Fitting a nanobody to a helical surface of a phage terminase subunit

A binder that covers a hydrophobic patch must also accommodate the polar groups around it, which lose water as the surfaces meet. The site considered here, on a P27-family phage terminase small subunit from Peptoniphilaceae, posed this problem: its helices presented aromatic and aliphatic side chains among lysines, asparagines and an aspartate. All structures and effects on binding were estimated by computer, and none was measured.

Target sequence, possibly a single domain: MAKLKKETRIKKFIEKLKSFCKDLSEDEETLAMALIEEIAFMKITMEDLKEEVNLNGVITEMTQGEYSISRENPALKSYNTTVQRYNASIKQLDEFLNKNTDINNDEEDRLKSFLVKK

Starting nanobody: QVQLQESGGGLVQAGSSLRLACAATGSTFSIRSMGWYRQAPGKQRGMVAIITRGGTTDYADSVKGRFTISRDNAKNTVYLQMNSLKPEDTATYYCHASLEILPFLIPDAEAYWGQGTQVTVSS

Predicted structure:
């Protein structure tokens, strides 16, 4: 059974992340897009690496002439490294979005104004 | 600190609707996202729906079109309207709140959790 092409899966995740940027200006969204594209690539790469490890295990056999040796699946290390970078990049995007979310501050300020009067 | 109280669970027949509520108390000004996760016996806890303070929502594919998350800013409460319930929706539903907008995208992200409310859908 064929799964979606990698490019299509990346595009779908980019569109999801862009939905959280709807309140950004065009300039702010442009700055966020480079990070979003990087995150989406890492997300899909992580999914593929995880599938490889689940299918073939954390220990794999490597043929060495007429015999095999056991070794760690290289995809496991790549997965762990990619997860670390992905998590850091999501936190960077989250901090960028929090810094540029003025609506919540305005609501809080208006509420405080009402409470302080009288 | 933030405290979360869920309500609205119960036993219903397939095809029925339920509305879950989660009220947040404490330091609620800093909450940037809230939502619902669920866990069936023997399964891992999974995201069902989230809503950010700005109103952006995301849903698990298995519930899109049937569940709607919303919030009442005045009451610091989020709701999950669950329509067309299926036996596969049977789980403990947990309210979730975070100081971050995107914590649901990170495995093992820290968050505040409610105690859980049971939803059972019989066929």
């Amino acid at each position: 059974m064929a799964k979606l092409k990698k490019e299509t899966r990346i595009k779908k995740f980019i569109e999801k992340l862009k939905s959280f940027c709807k309140d950004l200006s065009e300039d702010e969204e442009t700055l966020a897009m480079a990070l979003i594209e990087e995150i989406a690539f890492m997300k899909i790469t992580m999914e593929d690496l995880k599938e490889e490890v689940n299918l073939n295990g954390v220990i794999t056999e490597m043929t060495q002439g007429e015999y095999s040796i056991s070794r760690e699946n290289p995809a496991l290390k790549s997965y762990n490294t990619t997860v670390q970078r992905y998590n850091a990049s999501i936190k960077q995007l989250d901090e960028f979005l929090n810094k540029n979310t003025d609506i919540n501050n305005d609501e809080e300020d208006r509420l405080k104004s009402f409470l302080v009067k009288k | 600190q933030v405290q979360l109280q869920e309500s609205g669970g119960g036993l219903v027949q397939a095809g029925s609707s339920l509305r879950l509520a989660c009220a947040a108390t404490g330091s609620t000004f800093s909450i940037r996202s809230m939502g619902w996760y669920r866990q069936a016996p023997g399964k891992q806890r999974g995201m069902v729906a989230i809503i950010t303070r700005g109103g952006t929502t995301d849903y698990a594919d298995s519930v899109k079109g049937r569940f709607t998350i919303s919030r009442d800013n005045a009451k610091n409460t989020v709701y999950l309207q669950m329509n067309s319930l299926k036996p596969e929706d049977t789980a403990t539903y947990y309210c979730h709140a975070s100081l971050e907008i995107l914590p649901f995208l990170i495995p093992d992200a820290e968050a505040y959790w409610g105690q859980g409310t049971q939803v059972t859908v019989s066929s």

Residues were numbered sequentially along each chain, not by an antibody scheme. Every substitution was in the nanobody, and each mutant was compared with the working design, the best found up to that point. Initially, CDR2 lay against target Lys16, Ser19 and Phe20, while CDR3 covered the surface from target Phe13 and Phe20 across to Ile90, Asp94 and Leu97.

The first mutant was Phe29→Trp + Phe104→Tyr + Ile106→Phe. In CDR1, Phe29 had only grazed the target, whereas in CDR3 Phe104 rested on target Phe20 and Ile106 on target Ile90 and Lys91. Predicted binding was much weaker. No reliable pose emerged. All three side chains grew, so crowding was possible, but none could be singled out.

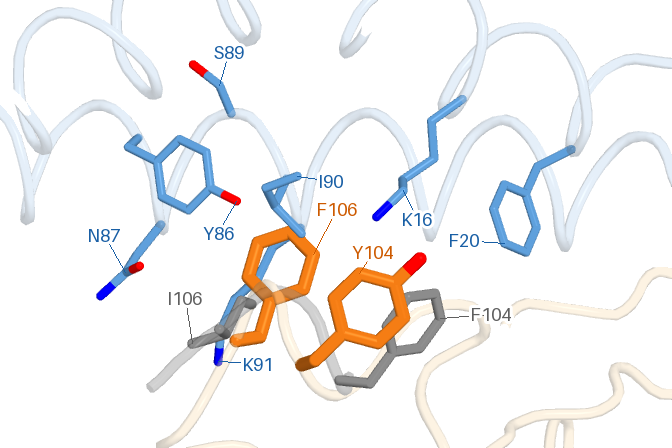
Ile106→Phe and Phe104→Tyr laid onto the earlier pose near target Phe20, Ile90 and Lys91, with old side chains gray, new ones orange and target residues blue. In every panel, a dashed line is a polar contact in that particular model; the discussion ignores those that don't recur across predictions.

Glu100→His + Ile101→Tyr + Leu102→Lys altered three consecutive CDR3 residues. Glu100 had sat beside the like-charged target Asp94. The other two hydrogen-bonded to Asp94 through the backbone and packed against target Phe20 and Leu97. Predicted affinity decreased sharply, and the model could not place the binder with confidence. Putting a lysine charge among hydrophobic residues was one plausible cost.

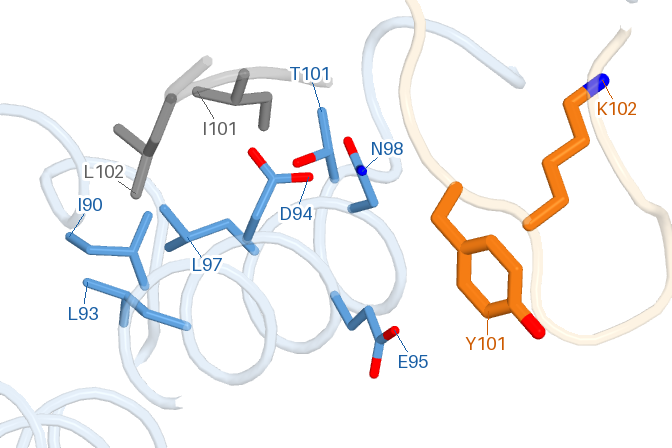
Leu102→Lys and Ile101→Tyr laid onto the earlier pose near target Leu93, Asp94 and Leu97.

In CDR2, Ile50→Met + Gly54→Trp + Thr56→Gln replaced two residues touching target Phe20 and a glycine that brushed target Lys22. The combination was predicted to impair binding. Its pose was uncertain, though longer side chains may have fitted poorly around the aromatic ring.

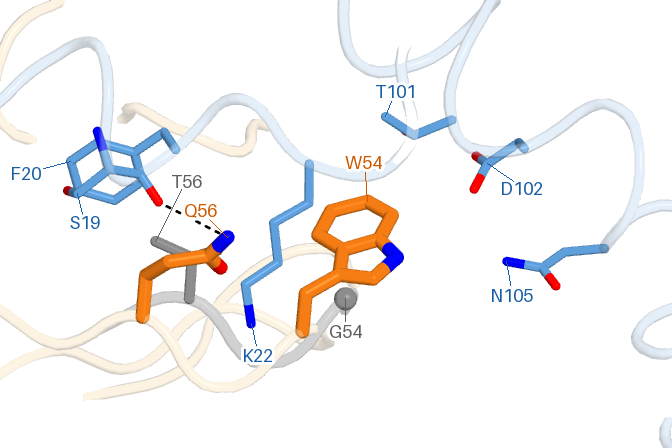
Thr56→Gln and Gly54→Trp near target Ser19, Phe20 and Lys22.

Ile101→Glu changed only the residue lying against target Phe20, Leu97 and Asn98. Predicted binding was weaker, with no dependable pose. A carboxylate probably suited neither these hydrophobic neighbors nor the nearby target Asp94.

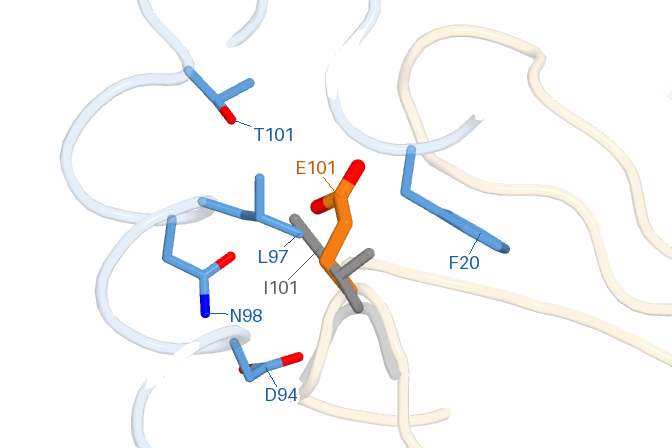
Ile101→Glu laid onto the earlier pose near target Phe20, Asp94, Leu97 and Asn98.

Arg53→His + Glu100→Val paired a CDR2 position lacking steady contacts with the acid next to target Asp94. This was predicted to destabilize the complex, and the binder's placement was unclear. Removing the like charge was thus not sufficient in this pairing, for reasons the contacts did not reveal.

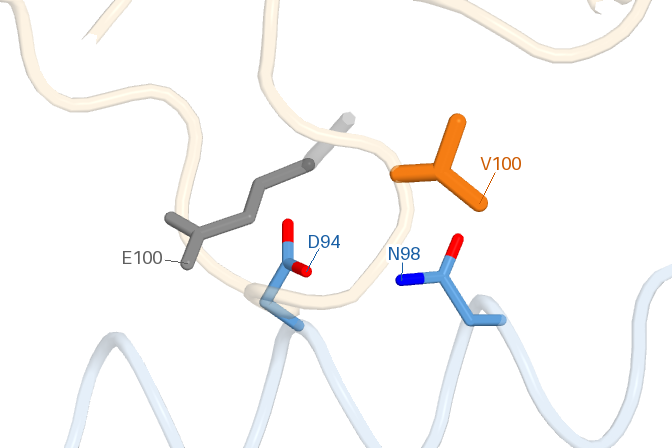
Glu100→Val laid onto the earlier pose near target Asp94 and Asn98.

Asp58→Glu + Phe104→Pro involved CDR2's salt bridge to target Lys16 and a CDR3 contact with target Phe20. Predicted affinity fell steeply, and no convincing pose was found. Glutamate retained the charge, so suspicion fell on proline, which removed an aromatic ring and restricted the backbone.

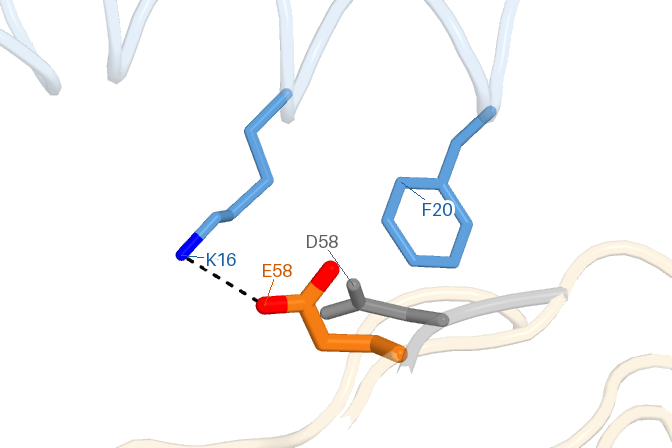
Asp58→Glu beside target Lys16 and Phe20.

Ile106→Leu + Pro107→Val came farther along CDR3, where isoleucine had packed on target Ile90 and Lys91 and proline had skimmed target Asn87. Predicted binding was stronger, and this mutant became the working design. The pose shifted: Leu106 reached target Met46, Val83 and Tyr86 and formed a backbone hydrogen bond to Asn87, while Val107 made little contact. Binder Phe104 gained target Phe13 and Lys16, although binder Leu105 lost Phe13. Either leucine's shape or release of the proline constraint could have let the loop settle differently.

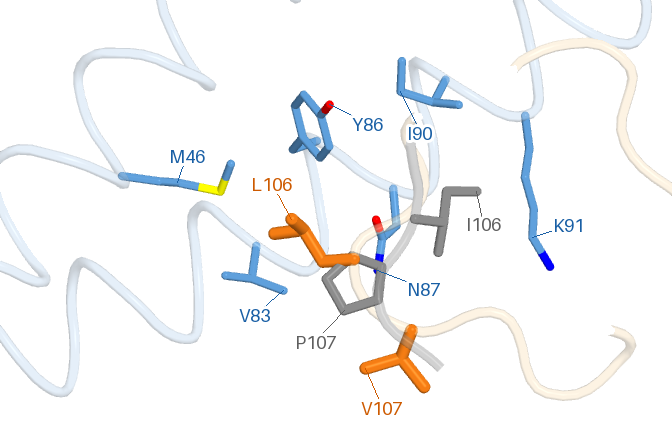
Ile106→Leu and Pro107→Val near target Met46, Val83, Tyr86 and Asn87.

Leu102→Thr acted on a side chain surrounded by target Phe20, Leu93, Asp94 and Leu97. This single substitution was predicted to impair binding severely, leaving no trustworthy pose. Threonine was probably too short and polar, which, together with the earlier lysine mutant, suggested a need for a sizable hydrophobic group.

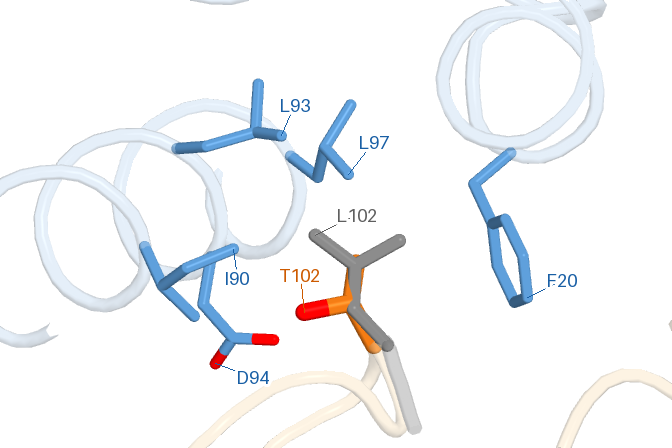
Leu102→Thr among target Phe20, Leu93, Asp94 and Leu97.

Phe29→Leu + Asp58→Phe + Leu105→Tyr spanned all three loops. Phe29 had no steady partner, Asp58 paired with target Lys16, and Leu105 touched target Asn87, Ile90 and Lys91. Predicted affinity decreased greatly. The pose was unresolved, but phenylalanine could not keep the salt bridge, and tyrosine's hydroxyl might have been hard to accommodate.

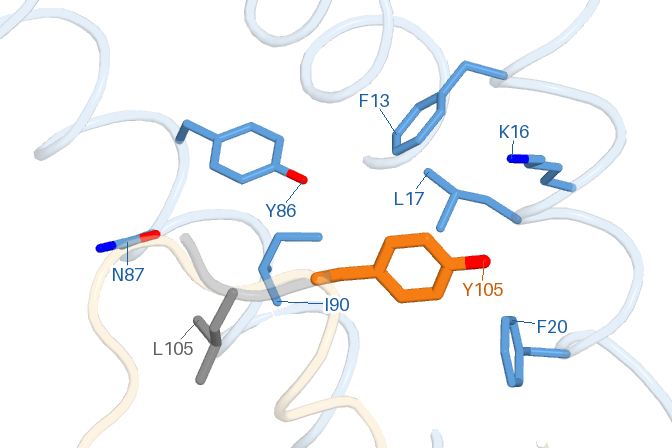
Leu105→Tyr near target Phe13, Phe20, Asn87 and Ile90.

Glu100→His, now made alone, replaced the acid packed against target Asp94. It was predicted to stabilize the complex and entered the working design. Histidine kept the packing and added a hydrogen bond to Asp94, while binder Leu105 lost touch with target Asn87. Exchanging a repulsive neighbor for a hydrogen-bond donor, a role valine could not play, likely explained the gain. It also pointed to positions 101 and 102 as the trouble in the earlier triple mutant.

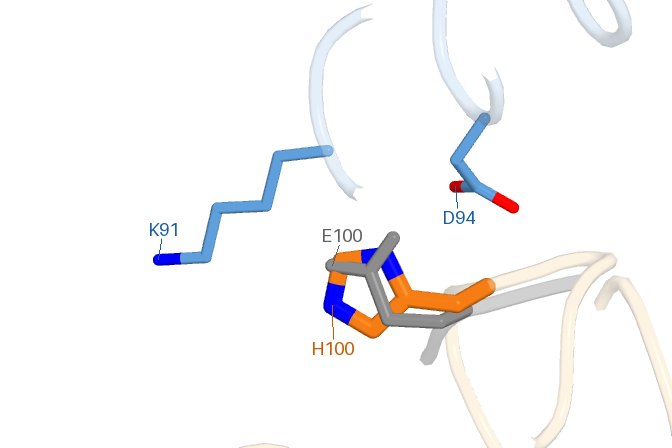
Glu100→His beside target Lys91 and Asp94.

In Phe29→Leu + Leu106→Phe, the first residue had been marginal to the interface, and the second had lain on target Met46, Val83 and Tyr86. Predicted binding became weaker. Phe106 moved to target Ile90, Lys91 and Asp94 in a shifted pose. Binder Leu105 gained contacts, but binder residues 102 to 104 each lost one. The ring may have displaced the loop, although Leu29, which had no steady contact, could also have contributed.

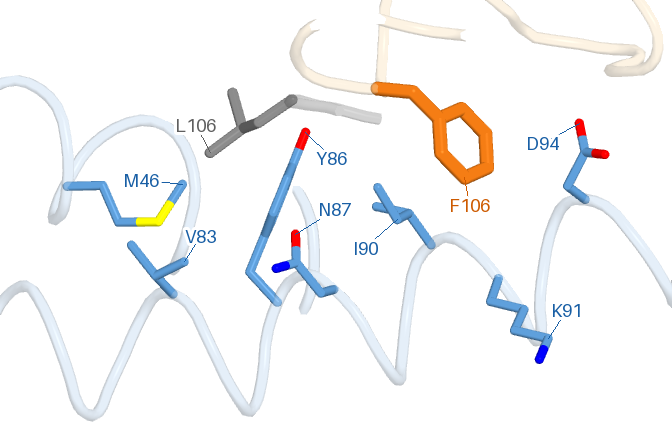
Leu106→Phe with target Met46, Val83, Tyr86, Ile90, Lys91 and Asp94.

Arg32→Lys + Asp58→Glu + Leu99→Asn changed a CDR1 residue hydrogen-bonded to target Asn98, the partner of target Lys16, and a CDR3 residue barely reaching Asn98. Predicted affinity increased, and all three were carried forward. Lys32 gave up the hydrogen bond but formed a salt bridge with target Asp102. Glu58 preserved the bridge to Lys16, and Asn99 stayed peripheral. The added charge pair may have helped, but the individual effects were not separated.

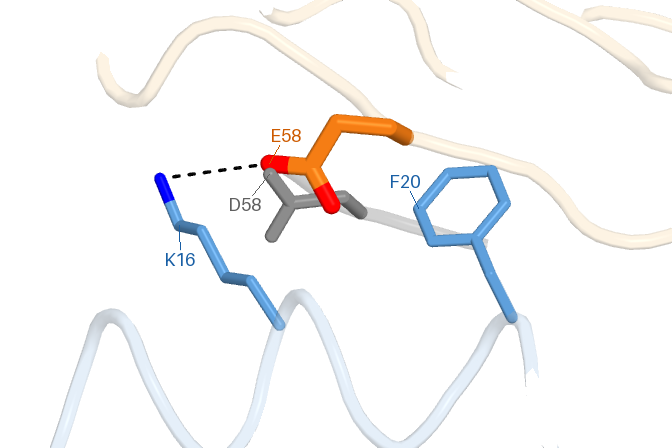
Asp58→Glu next to target Lys16 and Phe20.

Gly54→Asn + Thr56→Val + Leu106→Glu followed. Gly54 lacked a steady contact, Thr56 touched target Phe20, and Leu106 then lay on target Tyr86 and Asn87. The set was predicted to destabilize the complex. Asn54 made only glancing contacts, Val56 added target Lys22, and Glu106 formed a salt bridge with target Lys43. However, binder Phe104 lost target Lys16 and Ile90. The new bridge may not have repaid the cost of placing a charge against target Met46, Val83 and Tyr86.

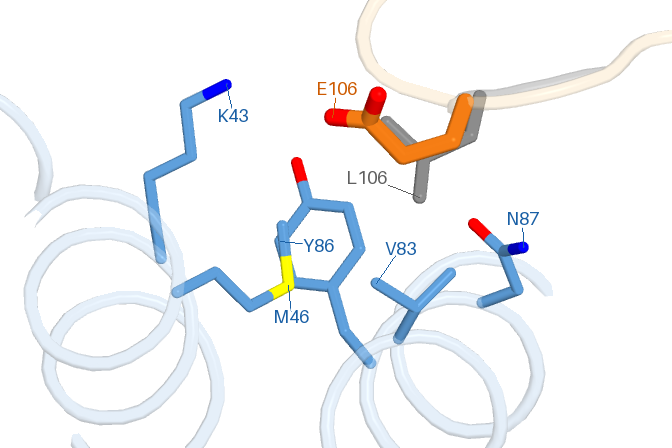
Leu106→Glu near target Lys43, Met46, Val83 and Tyr86.

Thr52→Ile + Arg53→Asp + Glu58→Lys lay wholly in CDR2. Thr52 and Glu58 had packed on target Phe20, Glu58 also bridged to target Lys16, and Arg53 hardly met the target. Predicted binding was far weaker. The pose moved, Asp53 made only fleeting contacts, and binder residues 52, 56 and 58 all left Phe20. Charge reversal opposite Lys16 was a likely contributor.

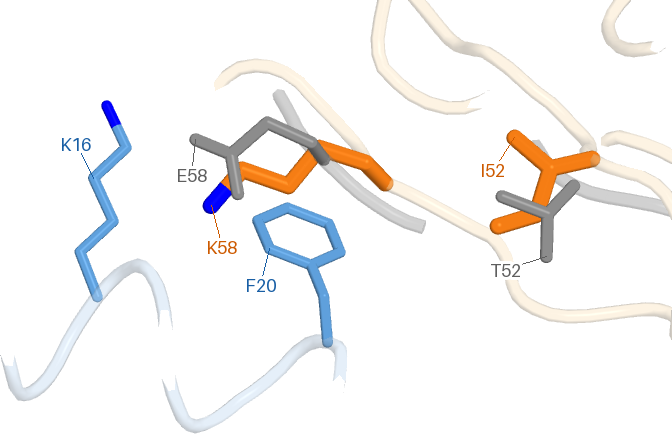
Glu58→Lys and Thr52→Ile near target Lys16 and Phe20.

Pro103→Ser + Leu105→Phe replaced a CDR3 proline resting on target Phe20 and a leucine that by then only brushed target Ile90. The pair was predicted to improve binding and was kept. In a shifted pose, Phe105 nestled among target Phe13, Lys16, Leu17, Phe20 and Ile90, with a backbone hydrogen bond to Tyr86. Ser103 had no steady contact, binder Phe104 relinquished target Phe13 and Leu17, and the salt bridge from binder Lys32 disappeared. The ring probably filled the hydrophobic patch better, perhaps helped by a more flexible backbone at 103.

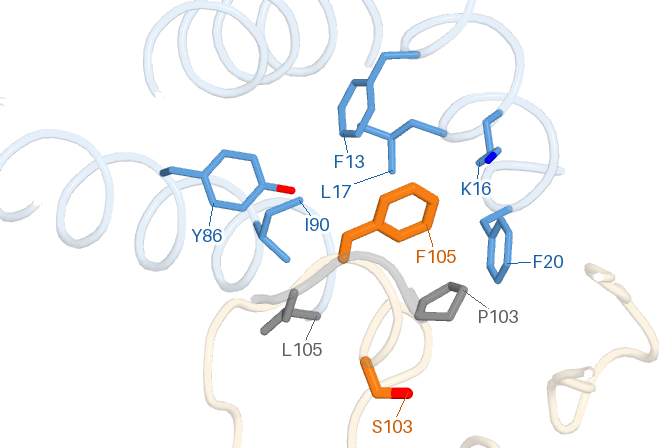
Leu105→Phe and Pro103→Ser, with the old binder laid onto the new pose, near target Phe13, Leu17, Phe20 and Ile90.

This mutant was the best overall, with a confidently modelled interface and much stronger predicted binding than the starting nanobody. It carried Arg32→Lys + Asp58→Glu + Leu99→Asn + Glu100→His + Pro103→Ser + Leu105→Phe + Ile106→Leu + Pro107→Val.

Final nanobody: QVQLQESGGGLVQAGSSLRLACAATGSTFSIKSMGWYRQAPGKQRGMVAIITRGGTTEYADSVKGRFTISRDNAKNTVYLQMNSLKPEDTATYYCHASNHILSFFLVDAEAYWGQGTQVTVSS

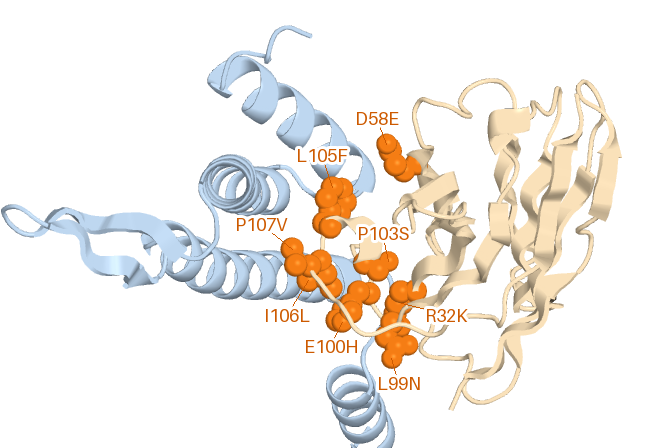
The final complex, with the target pale blue, the binder pale orange and side chains that differ from the start shown as orange spheres.

The predictions favored a hydrophobic CDR3 held by a few well-matched polar contacts. Binder Ile101, Leu102 and Phe105 together covered target Phe13, Leu17, Phe20, Ile90, Leu93 and Leu97, and aliphatic Leu106 and Val107 extended the contact to target Lys91, Val83 and Tyr86. Target Asp94 was best met by a hydrogen-bonding histidine at 100 and the backbone of 101 and 102. Target Lys16 called for an acid at 58, with the small threonines at 52 and 56 resting on Phe20. The predictions most clearly disfavored an acid at 100 or 101 and a short polar residue at 102. Less certainly, because other substitutions accompanied them, they also disfavored losing the negative charge at 58, tyrosine at 105, and an aromatic or acidic side chain at 106.